# Shaping an antibody Fv against phosphocarrier protein HPr

The target was the bacterial phosphocarrier protein HPr: MFPKKQPILLPERQKPQPQCGGREQFMKQFVYTITDENGIHARPAGQLVQAAKAYESEITLTKGDKTASAKKLFALMGLGVKQGDPVTVTVEGSDEAEAAAGVEAFLKANL

The starting Fv, with VH and VL each numbered sequentially, was: VH: QITLKESGPTLVKPTQTLTLTCTFSGFSLDSPVDLDSWIRQPPGKALEWLASIDKVDWKTYNPSLKSRLTVTKDTSKNQVVLTMTNMDPVDTATYYCARAVSVESIYWGQGTLVTVSS VL: DIQMTQSPSSLSTSVGDRVTITCRASQDIISELAWYQQKPGKAPKLLIYDATSLQSGVASRFSGSGSGTDFTFTISSLQPEDVATYFCQQLDTLPWTFGQGTKLEIK

Folding the sequences together gives this model.
Amino acid sequence: MFPKKQPILLPERQKPQPQCGGREQFMKQFVYTITDENGIHARPAGQLVQAAKAYESEITLTKGDKTASAKKLFALMGLGVKQGDPVTVTVEGSDEAEAAAGVEAFLKANL
Amino acid sequence: QITLKESGPTLVKPTQTLTLTCTFSGFSLDSPVDLDSWIRQPPGKALEWLASIDKVDWKTYNPSLKSRLTVTKDTSKNQVVLTMTNMDPVDTATYYCARAVSVESIYWGQGTLVTVSS
Amino acid sequence: DIQMTQSPSSLSTSVGDRVTITCRASQDIISELAWYQQKPGKAPKLLIYDATSLQSGVASRFSGSGSGTDFTFTISSLQPEDVATYFCQQLDTLPWTFGQGTKLEIK
């Protein structure tokens, strides 16, 4: 795993859990309300990008009708997320359980 | 009308400190991306990013030049200032400022040629 | 640092020809890549952002493709006004780095 970032603010990686059942899309989704006074500005956006790149899963943030990959710095900043804005985080991939938990922990600790 | 204009000396002696000012006009107050940068281009060579500063005064520098660079922003004057110490003839370049206001909107100044020679 | 290796370094072709320029990143940059046109004595002009998206007001003969490490810039039918240097920039990882450029000329 690759990240060398603010390690006290980054979640530990966990192994993917075995998938049970038949019709699910291997997707995790949650809503987080941003608390940072400056929203998702360049510093926490860069840190989130590094945290997200630690995972194989596709990770996206949605605000209203705008969606951005959490692995693309300018797209993420371009969402225009401000303090108090709810963002929907969508995670899909082989390590989606770890990635969803890791991104949620990052958001709670840093945004 | 949106403009960026670099200003400062065009001739600098070796060892002197260069101070360049970028003055912004015509920009909206409410941009989703607000990231200002300094980039230089030596004659006939590739562009090189120097420094950036965002809307909350977070700054980042090219690691190879970090000890020589300072970037500051004065929002009341609509200005971003670059200071580069200990200038050398190899620092001769056109210096650009740029502002990113969204993923699709990056505005560049006209550039100012700074020559470093005795 | 991410190296951006651009090919070819120069290209001379005829009006109406298809032009293809490539950039290779030394590591995965997803789609965080821009293409610029620069004419002598002028600032760079953004043509393509996010690897494939055409900037507003840019002619539809310009296009970009690719993701990851291999990216292609295309002019579908070269026009006389397209004589310039073209270069890529990665915006994935600081320091942001640029390709060395492709000088495009008309025979």

Every structure and binding outcome described here was predicted by computation, and none was measured.

## The first loops of VL and VH

Step 1 made the swap S31P in CDR-L1 of VL. Judged against the starting design, the variant's predicted hold on the target was firmer, and it became the running best. VL Ser31 had hydrogen-bonded to target Lys72, whereas proline packed against that lysine. The pose also shifted, and VL Glu32 gained hydrogen bonds to the backbone of target Leu73 and Phe74, along with packing on Phe74. Proline restricts the backbone, so the benefit may have come from how it positioned its neighbour.

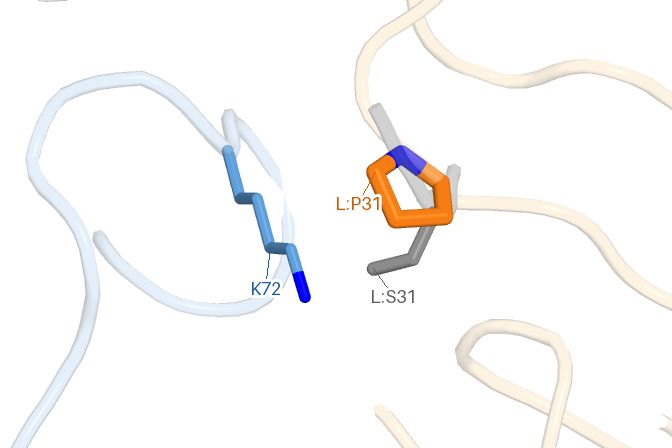
VL S31P is shown beside target Lys72, with the old side chain in gray, the new one in orange and the target in blue. Only one of the repeated predictions is pictured each time, with dashes for its possible hydrogen bonds; a bond that most other predictions lack is treated as absent in the text.

Step 2 introduced L35Y in CDR-H1 of VH. The variant was predicted to bind less avidly than the running best, so leucine stayed. VH Leu35 had rested against target Phe74, and tyrosine kept that contact while reaching target Ala42. Elsewhere, VH Asp54 gained a hydrogen bond to the Ala42 backbone and VL Ile30 met target Lys53, but VH Asp30 lost its salt bridge to target Lys82 and VL Pro31 left target Lys72. The larger ring may have fitted only by disturbing the surrounding interface.

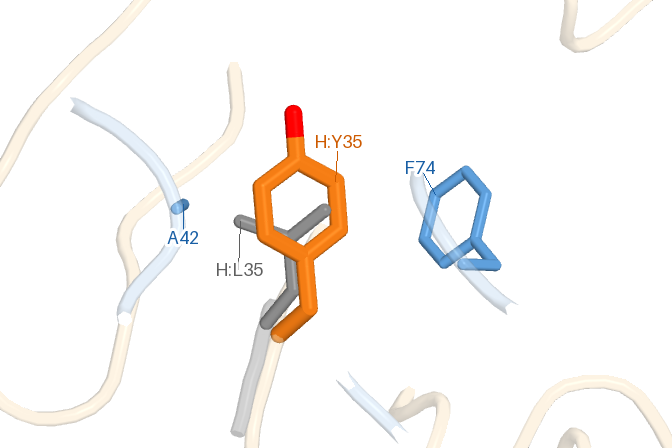
VH L35Y is shown with target Ala42 and Phe74.

## The loops around target Lys72 and Phe74

Step 3 combined VH V103T, in CDR-H3, with VL P31N. This form was modelled to grip the target more tightly, and both swaps entered the running best. Threonine, similar in shape to valine, preserved the packing on target Phe74, while the asparagine amide restored a hydrogen bond to target Lys72. VH Asp54 gained hydrogen bonds to target His41 and the Ala42 backbone, and the backbone of VL Asp28 bonded to target Lys53. These gains apparently outweighed the loss of the VH Asp30 salt bridge and of the bonds from VL Glu32 to the target backbone, although neither swap could be credited alone.

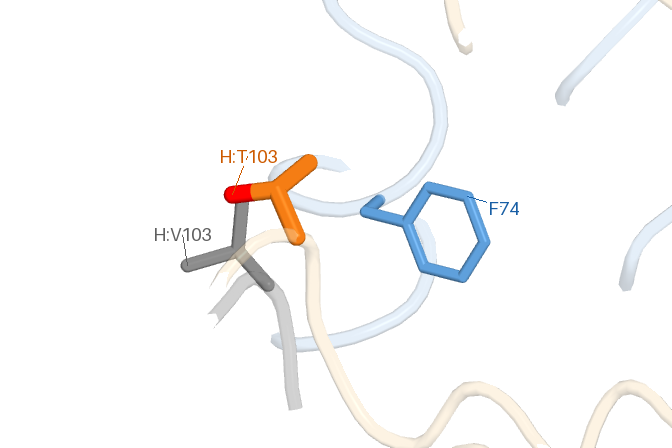
VH V103T is shown with target Phe74, with the old binder laid onto the new pose.

Step 4 paired VH L35T with VL I30Q, in CDR-L1. The computed hold was far looser than that of the running best, and both swaps were dropped. VH Thr35 gave up leucine's contact with target Phe74 and only grazed Met77. VL Ile30 had lain against target Lys53 and Lys71; glutamine instead lay against Lys71 and Lys72 and bonded to the Lys71 backbone. The hydrogen bonds to target His41 and Lys53 disappeared. Together with step 2, this suggested that VH position 35 suited a medium-sized hydrophobic residue, though the glutamine may have shared the blame.

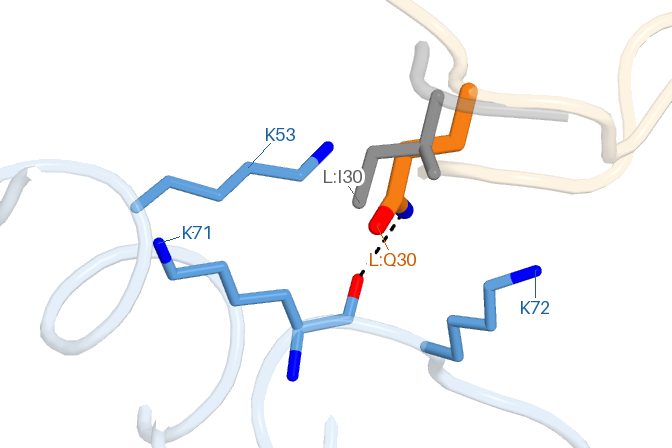
VL I30Q is shown with target Lys53, Lys71 and Lys72.

Step 5 made the swap VH P32F in CDR-H1. The variant was expected to bind about as well as the running best, which kept its proline. Packing moved from target Gly78, in a helix, to Gly80, in the adjoining loop. Glycines offer no side chain for a ring to grip, so one shallow contact probably just replaced another.

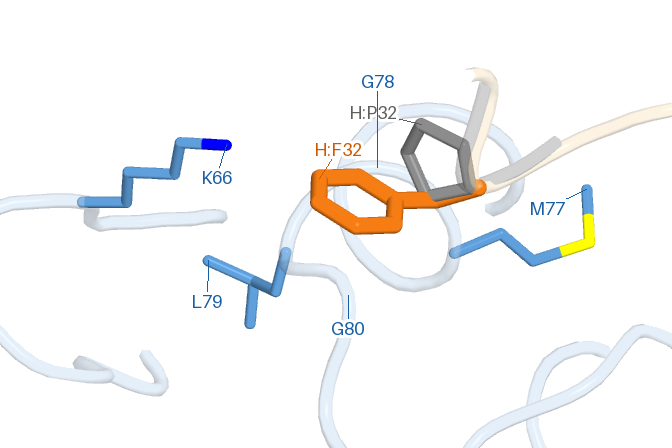
VH P32F is shown with target Lys66, Met77, Gly78, Leu79 and Gly80.

Step 6 placed L91T in CDR-L3 of VL. This form was predicted to grip less tightly and was set aside. VL Leu91 had packed against target Phe74, which threonine scarcely reached, and VH Asp54 lost its bond to target His41. A shorter, more polar side chain presumably covered the aromatic ring less well.

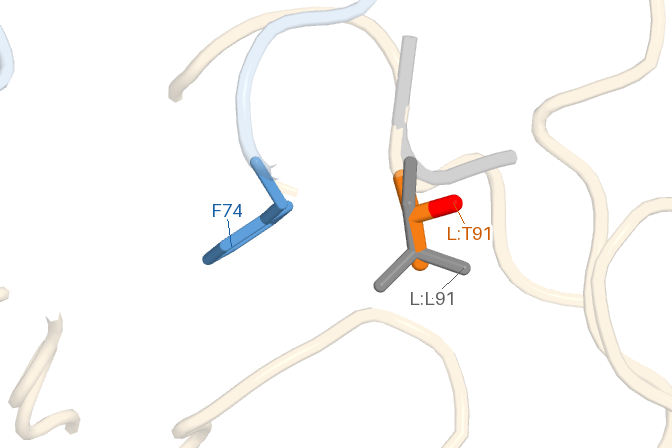
VL L91T is shown with target Phe74.

Step 7 tried VH T103A. Judged against the running best, the modelled hold was neither firmer nor looser, and threonine remained. Its packing on target Phe74 dwindled to a glancing touch with alanine. This contact therefore seemed less important than the one VL Leu91 made with the same residue.

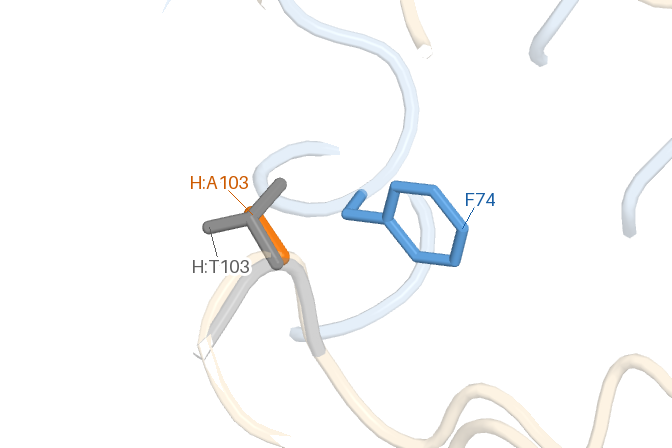
VH T103A is shown with target Phe74.

Step 8 joined VH P32G to VL N31F. The variant was predicted to bind far less avidly than the running best and was discarded. Glycine lost proline's contact with target Gly78 and found no lasting replacement, while phenylalanine exchanged the hydrogen bond to target Lys72 for packing. Proline at VL position 31 had done well without that bond, so a more flexible CDR-H1 or the bulk of the new ring seemed a likelier cause.

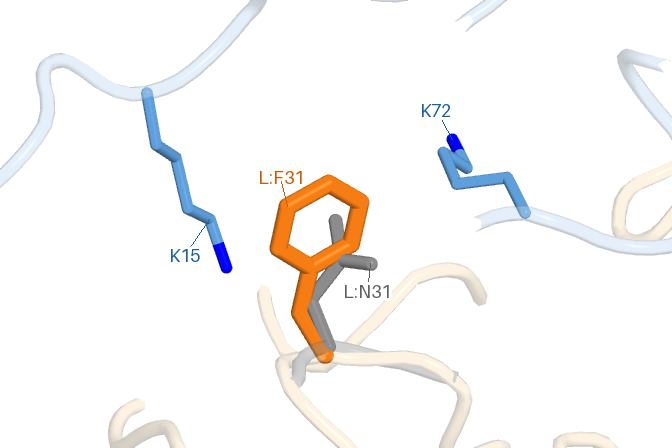
VL N31F is shown with target Lys15 and Lys72, with the old binder laid onto the new pose.

## CDR-L3 and its neighbouring loops

Step 9 combined VH S102L, in CDR-H3, with VL T93H, in CDR-L3. This form was computed to grip far less tightly, and neither swap was kept. VH Ser102 had only brushed target Phe74, as VL Thr93 had target Gln50. The variant could not be placed reliably on the target, so its contacts offered no explanation. Crowding by the larger side chains was one possibility.

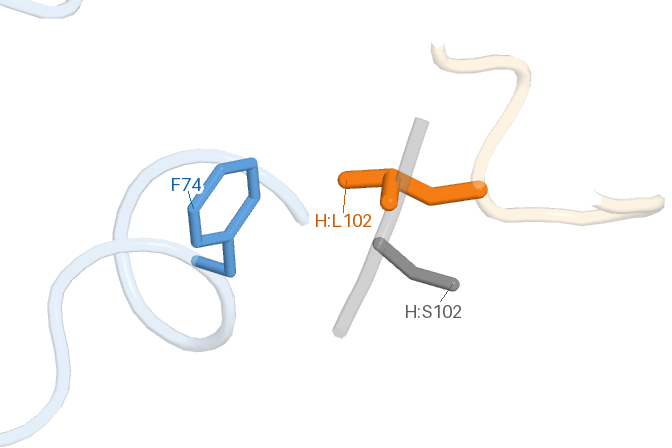
VH S102L is shown with target Phe74, with the variant laid onto the earlier design's pose.

Step 10 made the swap VL D92F in CDR-L3. The predicted hold was about as firm as that of the running best, so aspartate stayed. Its salt bridge with target Lys53 gave way to packing on Val49 and Lys53, and VL Ile30 lost touch with that lysine. Lysine has a long hydrocarbon stem beneath its charge, and nonpolar contact may have compensated for the lost ion pair.

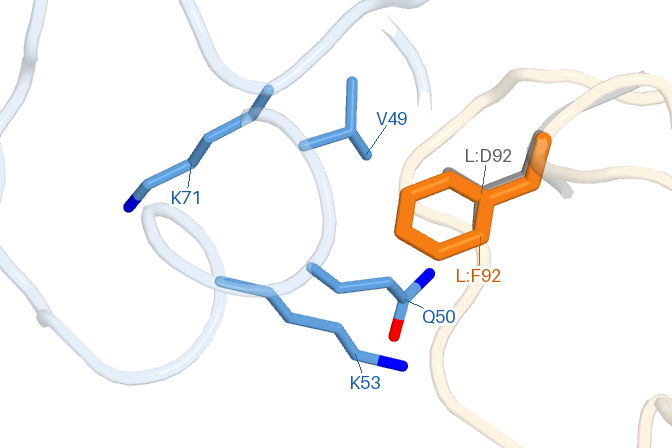
VL D92F is shown with target Val49, Gln50, Lys53 and Lys71.

Step 11 paired VH W58L, in CDR-H2, with VL D92E. The variant was expected to bind far less avidly than the running best and was rejected. VH Trp58 had lain against target Ala42 and Arg43, and VL Asp92 had paired with target Lys53, but no dependable pose emerged after the swaps. The tolerance for phenylalanine at VL position 92 cast suspicion on the loss of tryptophan, without clearing the longer glutamate.

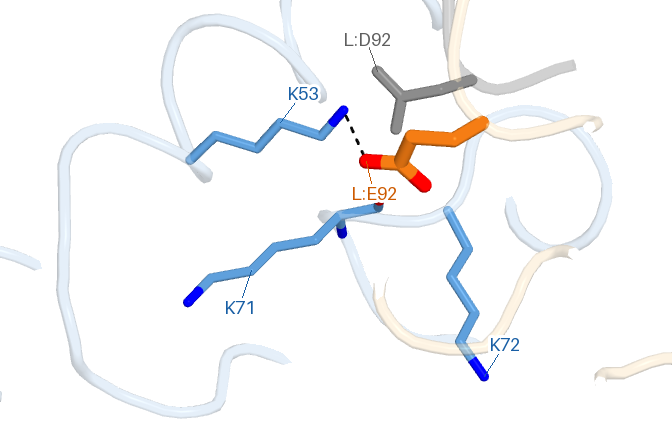
VL D92E is shown with target Lys53, Lys71 and Lys72.

Step 12 introduced I30L and P95L, in the first and third loops of VL. This form was modelled to grip more tightly and became the running best. VL Leu30 kept isoleucine's packing on target Lys53 and Lys71 and added Lys72. Neither proline nor leucine at VL position 95 touched the target consistently, but the adjacent Leu94 now packed against target Ala42 and Leu73, while VH Trp58 left Ala42. Removing proline may have let CDR-L3 settle differently, although the two swaps were never separated.

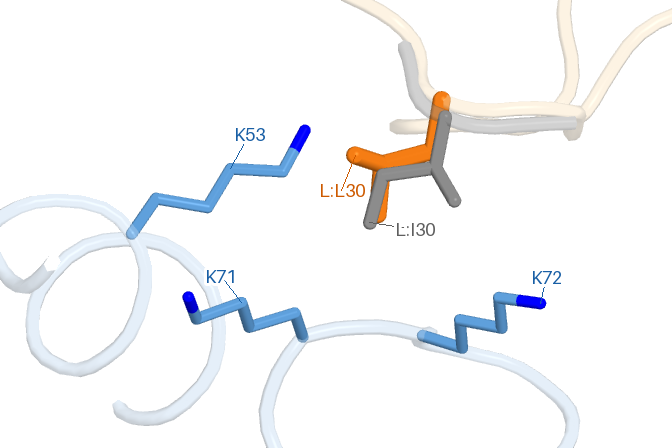
VL I30L is shown with target Lys53, Lys71 and Lys72.

## CDR-H2 and the rim around target Phe74

Step 13 combined VH D54S, in CDR-H2, with VL E32A, in CDR-L1. Against the running best, the predicted hold was far looser, and the pair was dropped. VH Asp54 had bonded to target His41 and the Ala42 backbone, whereas serine merely grazed Ala42. Alanine lost the packing of VL Glu32 on target Lys72; VL Leu30 and Asn31 also let go of that lysine, and VL Trp96 left target Phe74. Removing both carboxylates probably weakened two separate patches at once.

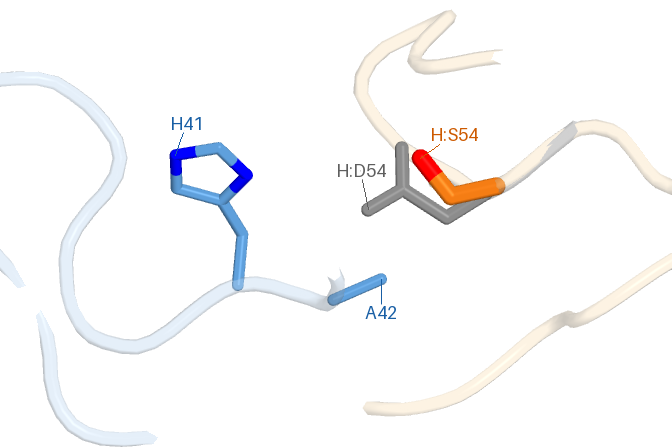
VH D54S is shown with target His41 and Ala42.

Step 14 paired VH D54S with VL L91N. The variant was computed to bind far less avidly than the running best and was not kept. Serine again lacked aspartate's hydrogen bonds, and asparagine hardly reached target Phe74, where leucine had packed. VH Trp58 regained target Ala42, but VL Asp28 lost its bond to target Lys53 and VL Leu30 its contact with Lys72. The shared swap pointed to a role for VH Asp54, yet step 6 had shown that a polar residue at VL position 91 could be costly by itself.

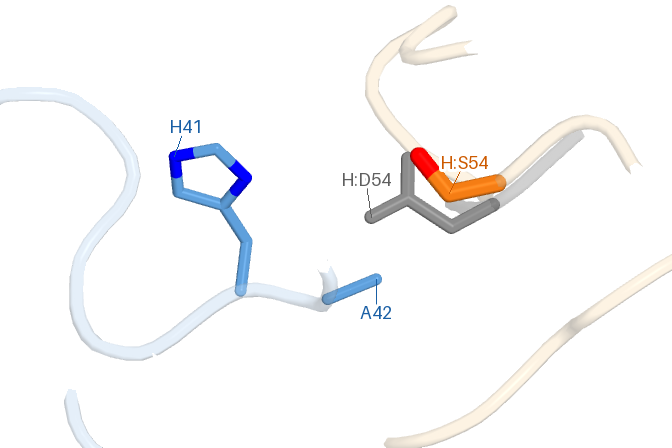
VH D54S, here made alongside VL L91N, is shown with target His41 and Ala42.

Step 15 joined VH W58Y to VL W96N, in CDR-L3. This form was predicted to grip about as tightly, leaving the running best unchanged. Tyrosine kept tryptophan's packing on target Arg43 and added Ala42. Asparagine lost the contact of VL Trp96 with target Phe74, and VH Pro32 slipped off target Gly80. Either both swaps were tolerated or a gain from one offset a loss from the other.

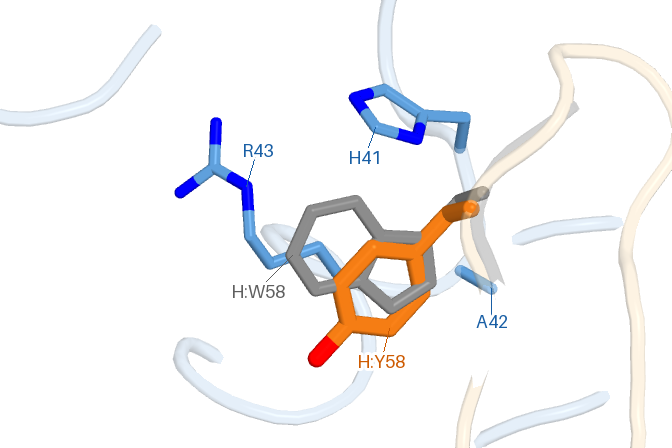
VH W58Y is shown with target His41, Ala42 and Arg43.

Step 16 tried VH S102E. Judged against the running best, the modelled hold was looser, so serine stayed. Its faint contact with target Phe74 vanished, and glutamate found no stable partner. VH Trp58 regained target Ala42, while VL Asp28 lost its backbone bond to target Lys53. Read with step 9, this suggested that VH position 102 preferred a small side chain.

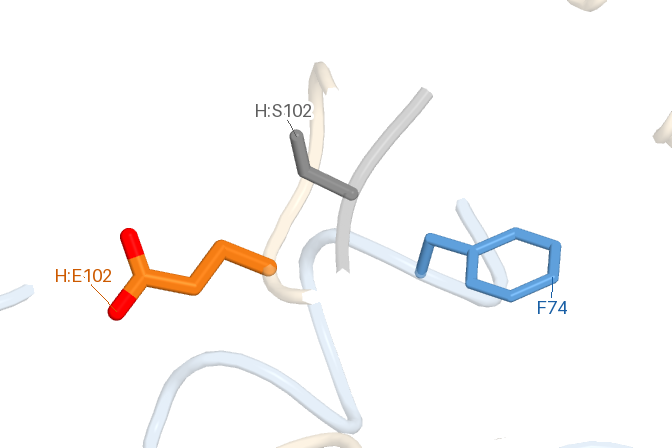
VH S102E is shown with target Phe74.

## The interface as a whole

The overall best design came from step 12 and carried VH V103T with VL I30L, S31N and P95L. It was predicted to bind far better than the start, through a confidently modelled interface.

Its sequence was: VH: QITLKESGPTLVKPTQTLTLTCTFSGFSLDSPVDLDSWIRQPPGKALEWLASIDKVDWKTYNPSLKSRLTVTKDTSKNQVVLTMTNMDPVDTATYYCARAVSTESIYWGQGTLVTVSS VL: DIQMTQSPSSLSTSVGDRVTITCRASQDILNELAWYQQKPGKAPKLLIYDATSLQSGVASRFSGSGSGTDFTFTISSLQPEDVATYFCQQLDTLLWTFGQGTKLEIK

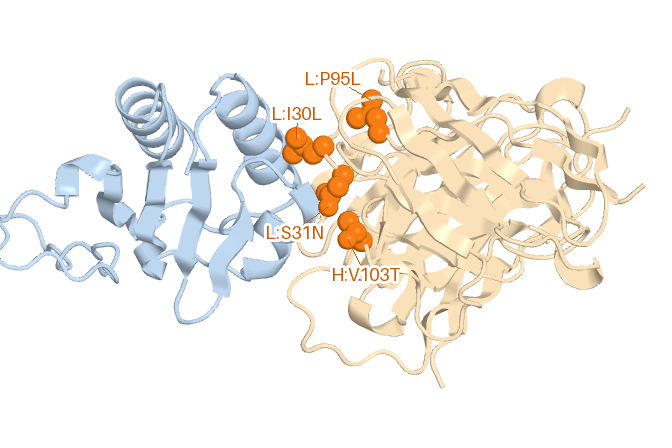
The final complex is shown with the target in pale blue, the binder in pale orange and the side chains that differ from the start as orange spheres.

The predictions favored a hydrophobic surround for target Phe74, with leucine at VH position 35 and VL position 91 the best supported choices. VH Val33, Ala100 and Thr103 and VL Trp96 completed it, although Thr103, and perhaps Trp96, could be replaced at little cost.

Beside target Lys53, Lys71 and Lys72, they favored a mix of aliphatic packing and polar or acidic partners, supplied by VL Leu30, Asn31, Glu32 and Asp92, with phenylalanine an even trade at position 92. At target His41, Ala42 and Arg43, they favored a hydrogen-bonding aspartate at VH position 54, an aromatic ring at VH position 58 and packing from VL Leu94. Most of these preferences rested on paired swaps and were less certain.

The predictions disfavored tyrosine at VH position 35, shorter polar residues at VL position 91 and glutamate at VH position 102. More tentatively, they argued against threonine at VH position 35, other bulky residues at VH position 102, and glycine at VH position 32 combined with phenylalanine at VL position 31.